Sequence variants of a nanobody against a DUF1330 domain-containing protein

Target, a DUF1330 domain-containing protein from Bacteroidota: MLYYTQVVFVKQGQEDAFHAFEDQVLPLLQQYRGELIYRVRPAESSVITTTMGLPYEIHLVTFPTRADFEAYRDDPQRRQYMGLKDQSIERVILIEGTAL

Starting nanobody: EVQLVESGGGVVQPGGSLRLSCAASGFTLSKDSMYWYRQAAGIERELIASINPAGVPYYVKSVKGRFTISRDNSENTMYLQMNSLRAEDTGLYYCAKDRIEDYGGGVIEVWSGKYWGQGTLVTVSS

In silico complex, binder last:
Amino acid sequence: MLYYTQVVFVKQGQEDAFHAFEDQVLPLLQQYRGELIYRVRPAESSVITTTMGLPYEIHLVTFPTRADFEAYRDDPQRRQYMGLKDQSIERVILIEGTAL
Amino acid sequence: EVQLVESGGGVVQPGGSLRLSCAASGFTLSKDSMYWYRQAAGIERELIASINPAGVPYYVKSVKGRFTISRDNSENTMYLQMNSLRAEDTGLYYCAKDRIEDYGGGVIEVWSGKYWGQGTLVTVSS
């Protein structure tokens, strides 16, 4: 079981495009045995310390294998929405982990 | 310094073939997803094909079955074999890679935008 933490930074003024992207791609997770464990949109006041800027959303997602994650990342339907991704997302910090 | 240099463009007849090359330096090509984009005059660049680190290709509908992406890891070079060319395939062809910072330990940072080559021109005309 692999755990992926994504810290997502959204371009100013492009939040609606990011939401449209999420609406299309997050439902695809289950096709690759993916599971969205946490999805939080922290208020600015909830961010106590950062050296990397204010995140827009933080996701915790699980996949049984790296191949499952890579298949989701490269899904043809997901690639159709690359325009919305490029329009809306400034950067993502991606952390791959395993349970202790 | 990341650099991408496309070559192999030219003038061909409809139904013809071309093979484009993307020579990479400043990074190991096989460790990143690599992309081919094309740009017709007056239009935004469009993704047409990609290849991930595992070597799995992706193609948009308009080129699937006609174009083949590949790479030679010993030469740090990506290729696009273009067969059955059509007039609508005319444009400037770019190779690209994601802007990734690898911190090690399973941590990466992926930035908006890409590194781009200068482009190579493909003209399909009778």

The site has a strand part and a helical part. In the starting model, the binder's third complementarity-determining region (CDR3) lies along a target strand, with Gly106, Ile108, Val110 and Ser112 forming backbone hydrogen bonds to target Glu96, Leu94, Val92 and Glu90, respectively. CDR2 meets the helical surface at target Asp74, Pro76 and Arg79. Numbering is sequential along each chain and follows no antibody scheme. All structures are computed, so every effect on binding is a prediction and not a measurement. Each variant is compared with its parent sequence, the best design up to that point.

The first variant changes Tyr35 to Ile in CDR1 and Gly106 to Ile in CDR3. Tyr35 grazes target Arg79 and Met82, while Gly106 pairs with target Glu96. The variant is predicted to bind far worse and is dropped. No reliable binding pose emerges. A branched side chain may crowd the strand pairing, or the aromatic ring may be missed, but the two effects cannot be separated.

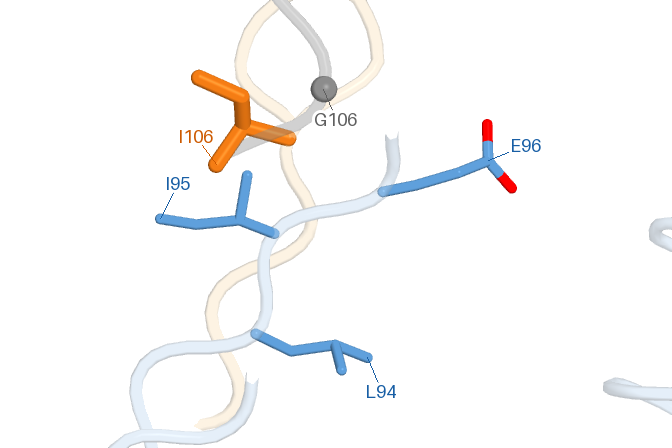
Gly106 to Ile near target Leu94, Ile95 and Glu96, with the old residue in gray, the new side chain in orange and target residues in blue. Dashes in these pictures mark polar contacts in a single prediction; some don't hold up in repeat predictions, and the text doesn't count them.

Asp98 to Glu lengthens a CDR3 side chain that has no stable contact with the target. Predicted affinity is essentially unchanged, and the parent sequence stays. Glu98 reaches target Lys85 to form a salt bridge, whose benefit may be offset by the cost of desolvating and ordering two flexible side chains.

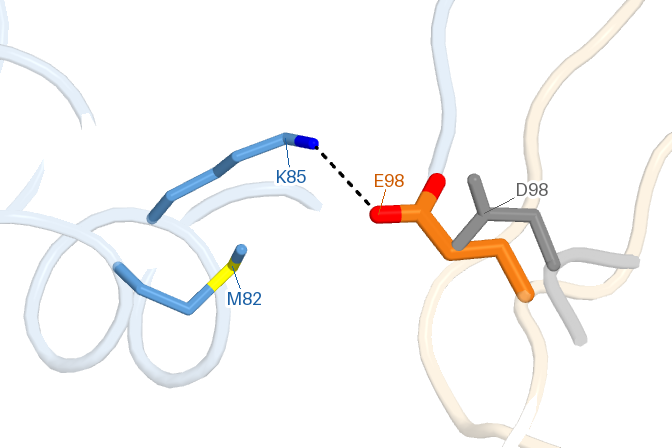
Asp98 to Glu beside target Met82 and Lys85.

The next variant combines Asp98 to Glu with Pro57 to Leu in CDR2, where the proline also lacks a lasting target contact. The modelled interface improves, and both mutations enter the parent sequence. Leu57 does not engage the target and Glu98 only brushes target Lys85. Elsewhere, binder Tyr35 now lies against target Arg79 and hydrogen bonds to it, and framework Tyr37 bonds to target Asp86. Since Glu98 alone is neutral, Leu57 probably contributes, by itself or with Glu98, perhaps by letting the backbone settle differently.

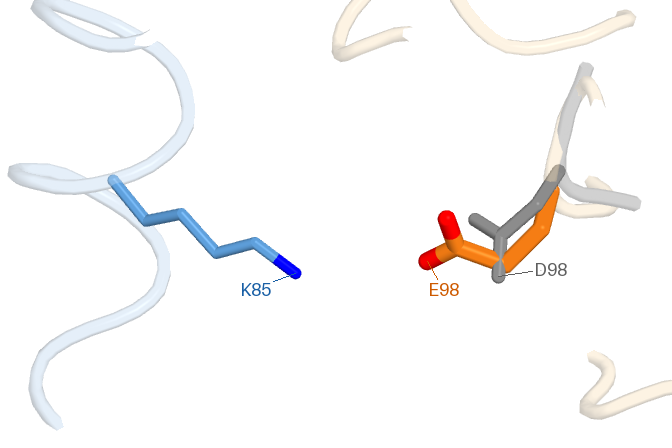
Asp98 to Glu beside target Lys85.

Glu109 to Phe and Ser112 to Asn both alter the paired stretch of CDR3. Glu109 forms a salt bridge with target Arg91 and rests against it and Ile93, while Ser112 hydrogen bonds to the backbone of target Ile89 and Glu90. Predicted affinity is much lower, and neither mutation is kept. The binder cannot be placed with confidence, so the loss of a charge pair or of a compact hydroxyl group is only a possible cause.

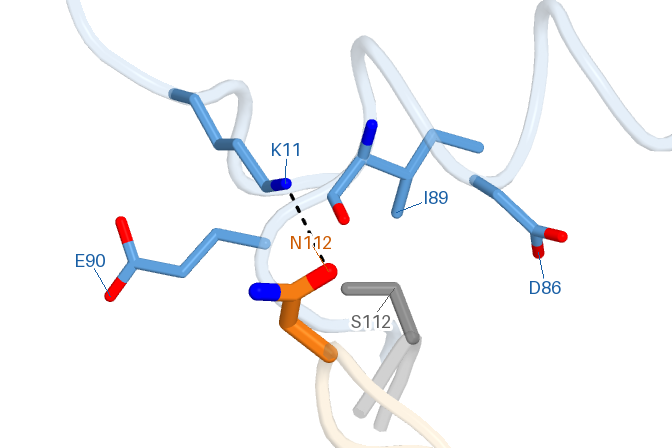
Ser112 to Asn among target Lys11, Asp86, Ile89 and Glu90.

Glu109 to Pro, made alone, replaces the same partner of target Arg91 and Ile93. The mutation is predicted to be severely damaging and is discarded. The model finds no dependable arrangement of the complex. Proline removes the charge, lacks a backbone amide hydrogen and fits poorly in strands, any of which could disturb the pairing.

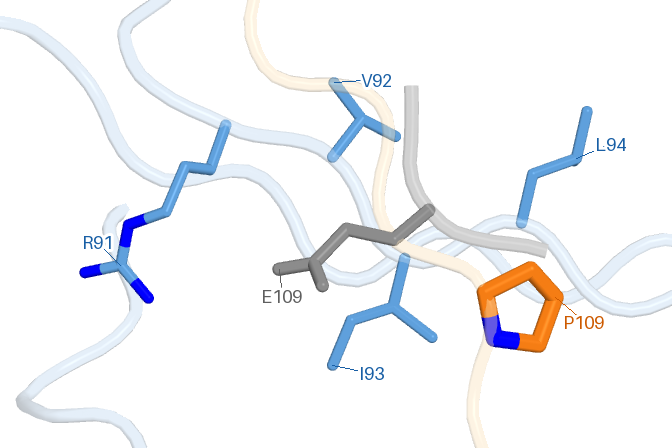
Glu109 to Pro opposite target Arg91, Val92, Ile93 and Leu94.

Ser50 to Phe in CDR2 is paired with Ser112 to Pro. Ser50 makes marginal contact with target Arg79, and Ser112 holds one end of the pairing at target Glu90. Together they are expected to hurt greatly, and the parent sequence stands. The pose becomes uncertain. Proline could interrupt the backbone hydrogen bonds and phenylalanine could be too bulky, but neither is tested alone.

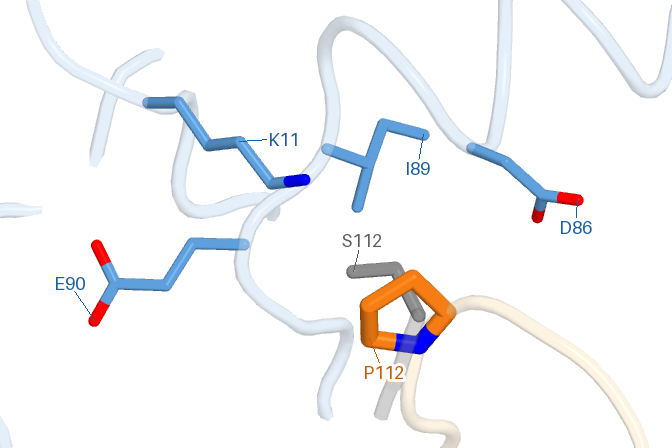
Ser112 to Pro with target Lys11, Asp86, Ile89 and Glu90.

Asn52 to Tyr and Tyr58 to Gln change the face of CDR2, where Asn52 hydrogen bonds to target Asp74 and Tyr58 lies against target Pro76 and Arg79. The modelled interface deteriorates sharply, and the pair is set aside. The binder shifts: Tyr52 touches target Asp74 but bonds to Arg79 instead, Gln58 retains only faint contacts, and binder Tyr35 and Tyr37 lose their hydrogen bonds. Added bulk at position 52, loss of the ring at 58, or both may be responsible.

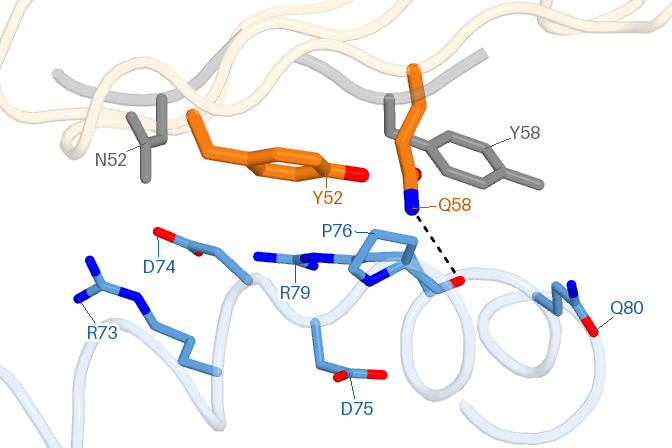
Asn52 to Tyr and Tyr58 to Gln near target Asp74, Pro76, Arg79 and Gln80.

Val107 to Leu enlarges a CDR3 residue that sits against target Ile95. This variant is predicted to bind better and becomes the parent sequence. Leu107 now contacts target Glu96 and pairs with its backbone. The strand register moves by one residue, so that binder Glu109 pairs with target Leu94 and binder Trp111 with target Val92, and the Glu109 side chain meets target Arg73. The gain may come from this realignment more than from the added hydrophobic surface.

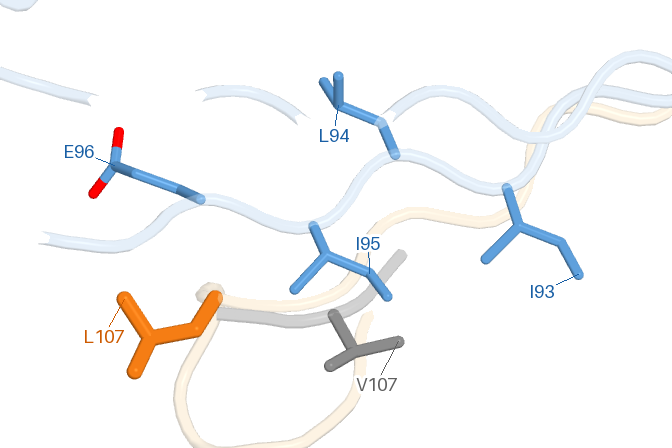
Val107 to Leu alongside target Ile93, Leu94, Ile95 and Glu96.

Glu109 to Trp is combined with Gly113 to Lys, also in CDR3. Glu109 holds target Leu94 and makes the salt bridge to Arg73, whereas Gly113 scarcely reaches target Glu90. The combination is predicted to be highly damaging and is not retained. No well-defined complex results. Every variant that replaces Glu109 fares badly, which suggests that an acid suits the nearby target arginines, although only proline is tested in isolation.

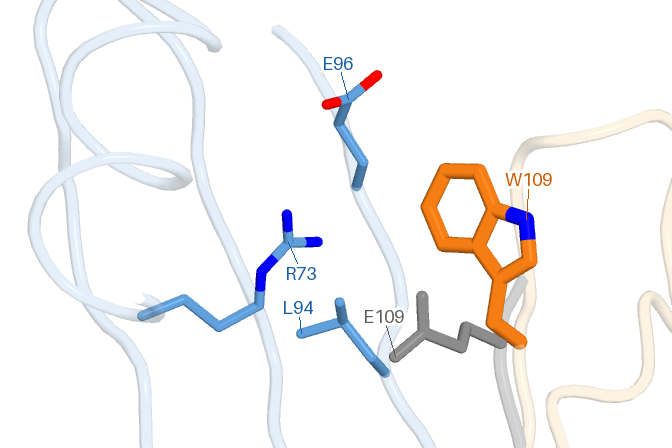
Glu109 to Trp near target Arg73, Leu94 and Glu96.

Asn52 to Ser and Trp111 to Tyr each shorten a side chain. Asn52 bonds to target Asp74, and Trp111 in CDR3 covers target Lys85, Ile89, Arg91 and Val92. Predicted affinity is higher, and both are carried forward. Ser52 preserves the hydrogen bond, while Tyr111 keeps the backbone pairing with target Val92 and takes over packing against target Leu94 from binder Glu109. The smaller residues may fit more easily, but neither can be credited separately.

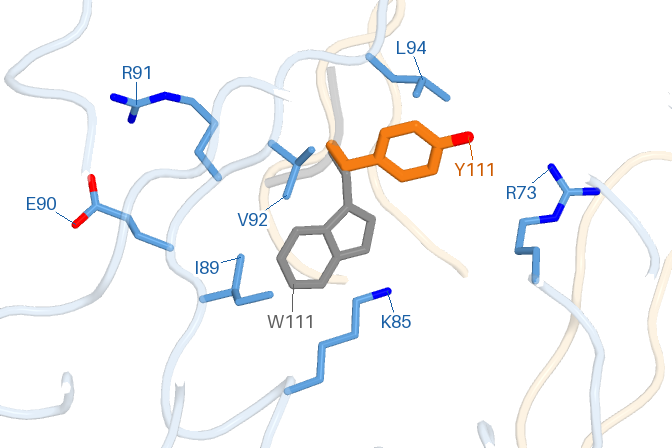
Trp111 to Tyr among target Lys85, Ile89, Arg91, Val92 and Leu94.

Tyr58 to Ser and Ile108 to Tyr affect both parts of the site, since Tyr58 rests on target Pro76, Arg79 and Gln80, and Ile108 on target Ile95. The variant is predicted to bind much worse, leaving the parent sequence in place. Ser58 only skims target Asp74 and Pro76. The pose moves and CDR3 slips toward its starting register, with Tyr108 pairing with target Leu94. Binder Ser33 gains a hydrogen bond to target Asp74, but binder Tyr37 and Ser52 lose theirs, and framework Leu47 leaves target Met82. Either mutation could drive this rearrangement.

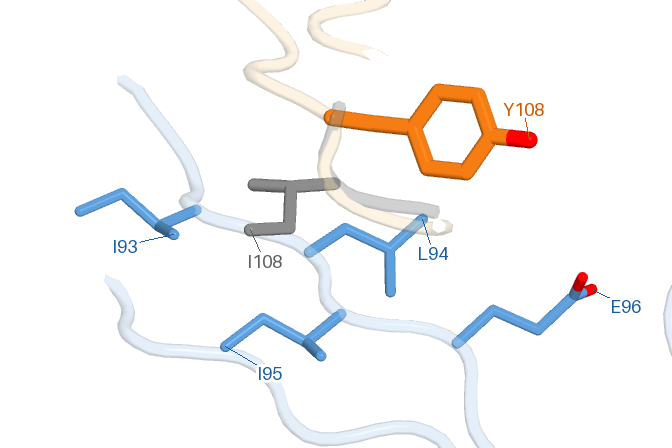
Ile108 to Tyr alongside target Ile93, Leu94, Ile95 and Glu96.

Asp102 to Thr removes a charge from a CDR3 position with no persistent target contact. The mutation is predicted to be advantageous and joins the parent sequence. Thr102 makes no stable contact either. Binder Leu107 regains packing against target Glu96, and binder Glu109 recovers its salt bridge to target Arg73 and replaces binder Tyr111 against target Leu94. The effect is presumably indirect, as contacts at position 102 do not explain it.

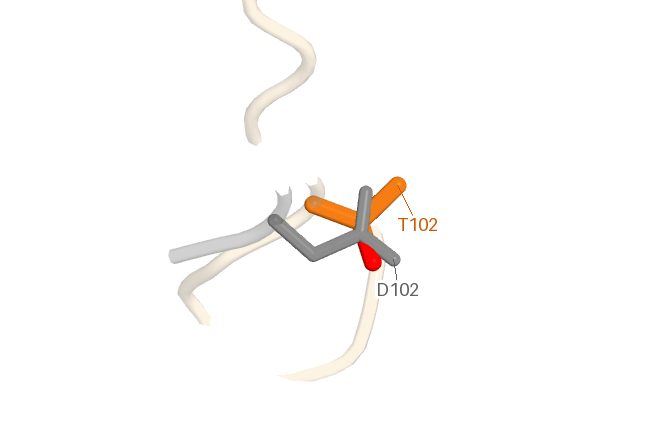
Asp102 to Thr, with no target residue near enough to be drawn.

Tyr58 to Leu puts an aliphatic side chain in place of the ring that contacts target Pro76, Arg79 and Gln80. Predicted affinity is far lower, so tyrosine stays. Leu58 touches the same residues, but target Arg79 changes partners, losing binder Ser33 and Tyr35 and bonding to binder Ser50 and the Val56 backbone. The ring may therefore help to position this arginine, a reading consistent with the variants carrying Gln58 and Ser58.

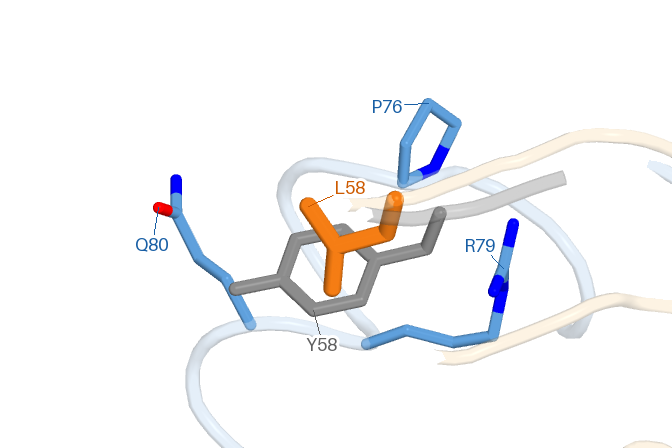
Tyr58 to Leu against target Pro76, Arg79 and Gln80.

Tyr35 to Gln replaces the CDR1 residue that now hydrogen bonds to target Arg79 and lies against both it and Met82. This is expected to hurt, and the mutation is not adopted. Gln35 keeps only a glancing contact with the arginine. A flexible amide apparently cannot supply the reach and flat packing surface of tyrosine.

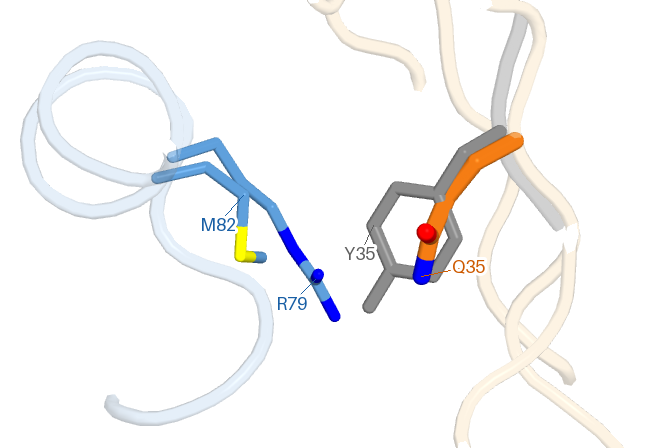
Tyr35 to Gln beside target Arg79 and Met82.

Leu107 to Lys is tested with Tyr111 to Trp. Leu107 contacts target Glu96, and Tyr111 now sits against target Lys85, Ile89 and Val92. The pair is predicted to be tolerated without clear gain, and the parent sequence is unchanged. Both backbone pairings persist, Lys107 forms a salt bridge with target Glu96, and Trp111 leans on target Arg73. Binder Glu109 switches from target Arg73 to Arg66, and binder Val56 loses target Asp74, so gains and losses may cancel.

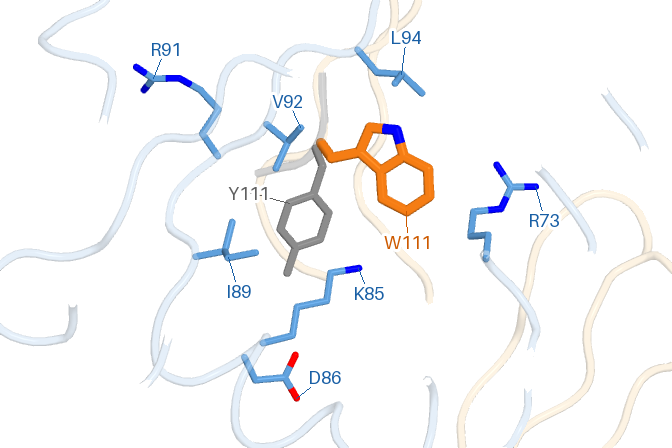
Tyr111 to Trp among target Arg73, Lys85, Ile89, Val92 and Leu94.

Ser33 to Thr in CDR1 accompanies Tyr111 to Phe. Ser33 hydrogen bonds to target Arg79, while Tyr111 contacts target Lys85, Ile89 and Val92. Predicted affinity stays about level, and neither is carried forward. Thr33 loses the hydrogen bond, and Phe111 keeps the contacts of tyrosine while adding target Arg91. Neither the Ser33 bond nor the tyrosine hydroxyl appears essential, though opposing effects cannot be excluded.

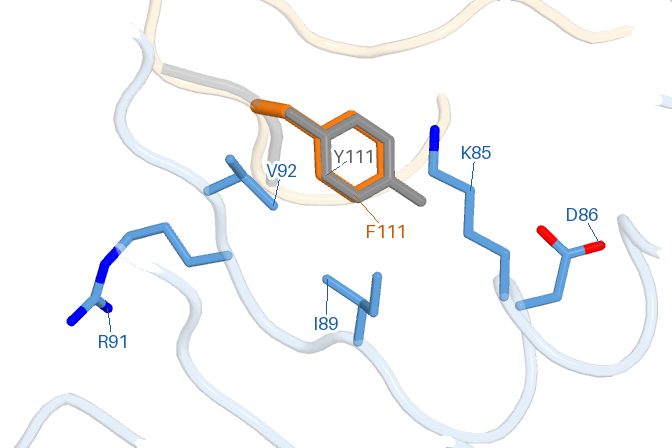
Tyr111 to Phe among target Lys85, Asp86, Ile89, Arg91 and Val92.

The best design overall carries Asn52 to Ser, Pro57 to Leu, Asp98 to Glu, Asp102 to Thr, Val107 to Leu and Trp111 to Tyr, and is predicted to bind far better than the starting nanobody.

Its sequence is: EVQLVESGGGVVQPGGSLRLSCAASGFTLSKDSMYWYRQAAGIERELIASISPAGVLYYVKSVKGRFTISRDNSENTMYLQMNSLRAEDTGLYYCAKERIETYGGGLIEVYSGKYWGQGTLVTVSS

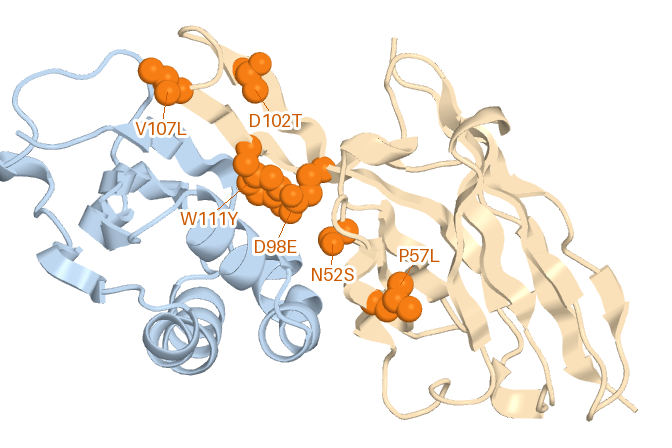
The final complex, with the target in pale blue, the binder in pale orange and the side chains that differ from the start as orange spheres.

Along the target strand, the predictions favor a CDR3 whose positions 107, 109 and 111 pair with the backbone of target Glu96, Leu94 and Val92. Leucine is preferred to valine at 107, glutamate at 109 complements target Arg73, and an aromatic ring at 111 covers target Lys85 and Ile89, with some latitude in the choice of ring. Between them, binder Ile108 and Val110 supply hydrophobic contact with target Ile95 and Ile93.

On the helical surface, the predictions favor tyrosines at binder positions 35 and 58 around target Arg79, and a small hydrogen bond donor at 52 for target Asp74. In the best design, binder Tyr37 and Lys114 also engage target Asp86, and binder Glu98 pairs with target Lys85, although that salt bridge alone brings no predicted gain. Away from direct contact, Thr102 and probably Leu57 are expected to help. The models argue against replacing Tyr35, Tyr58 or Glu109 and against proline in the paired stretch of CDR3. With less certainty, because the evidence comes from double mutations, they also disfavor larger side chains at binder positions 50, 52, 106, 108, 112 and 113.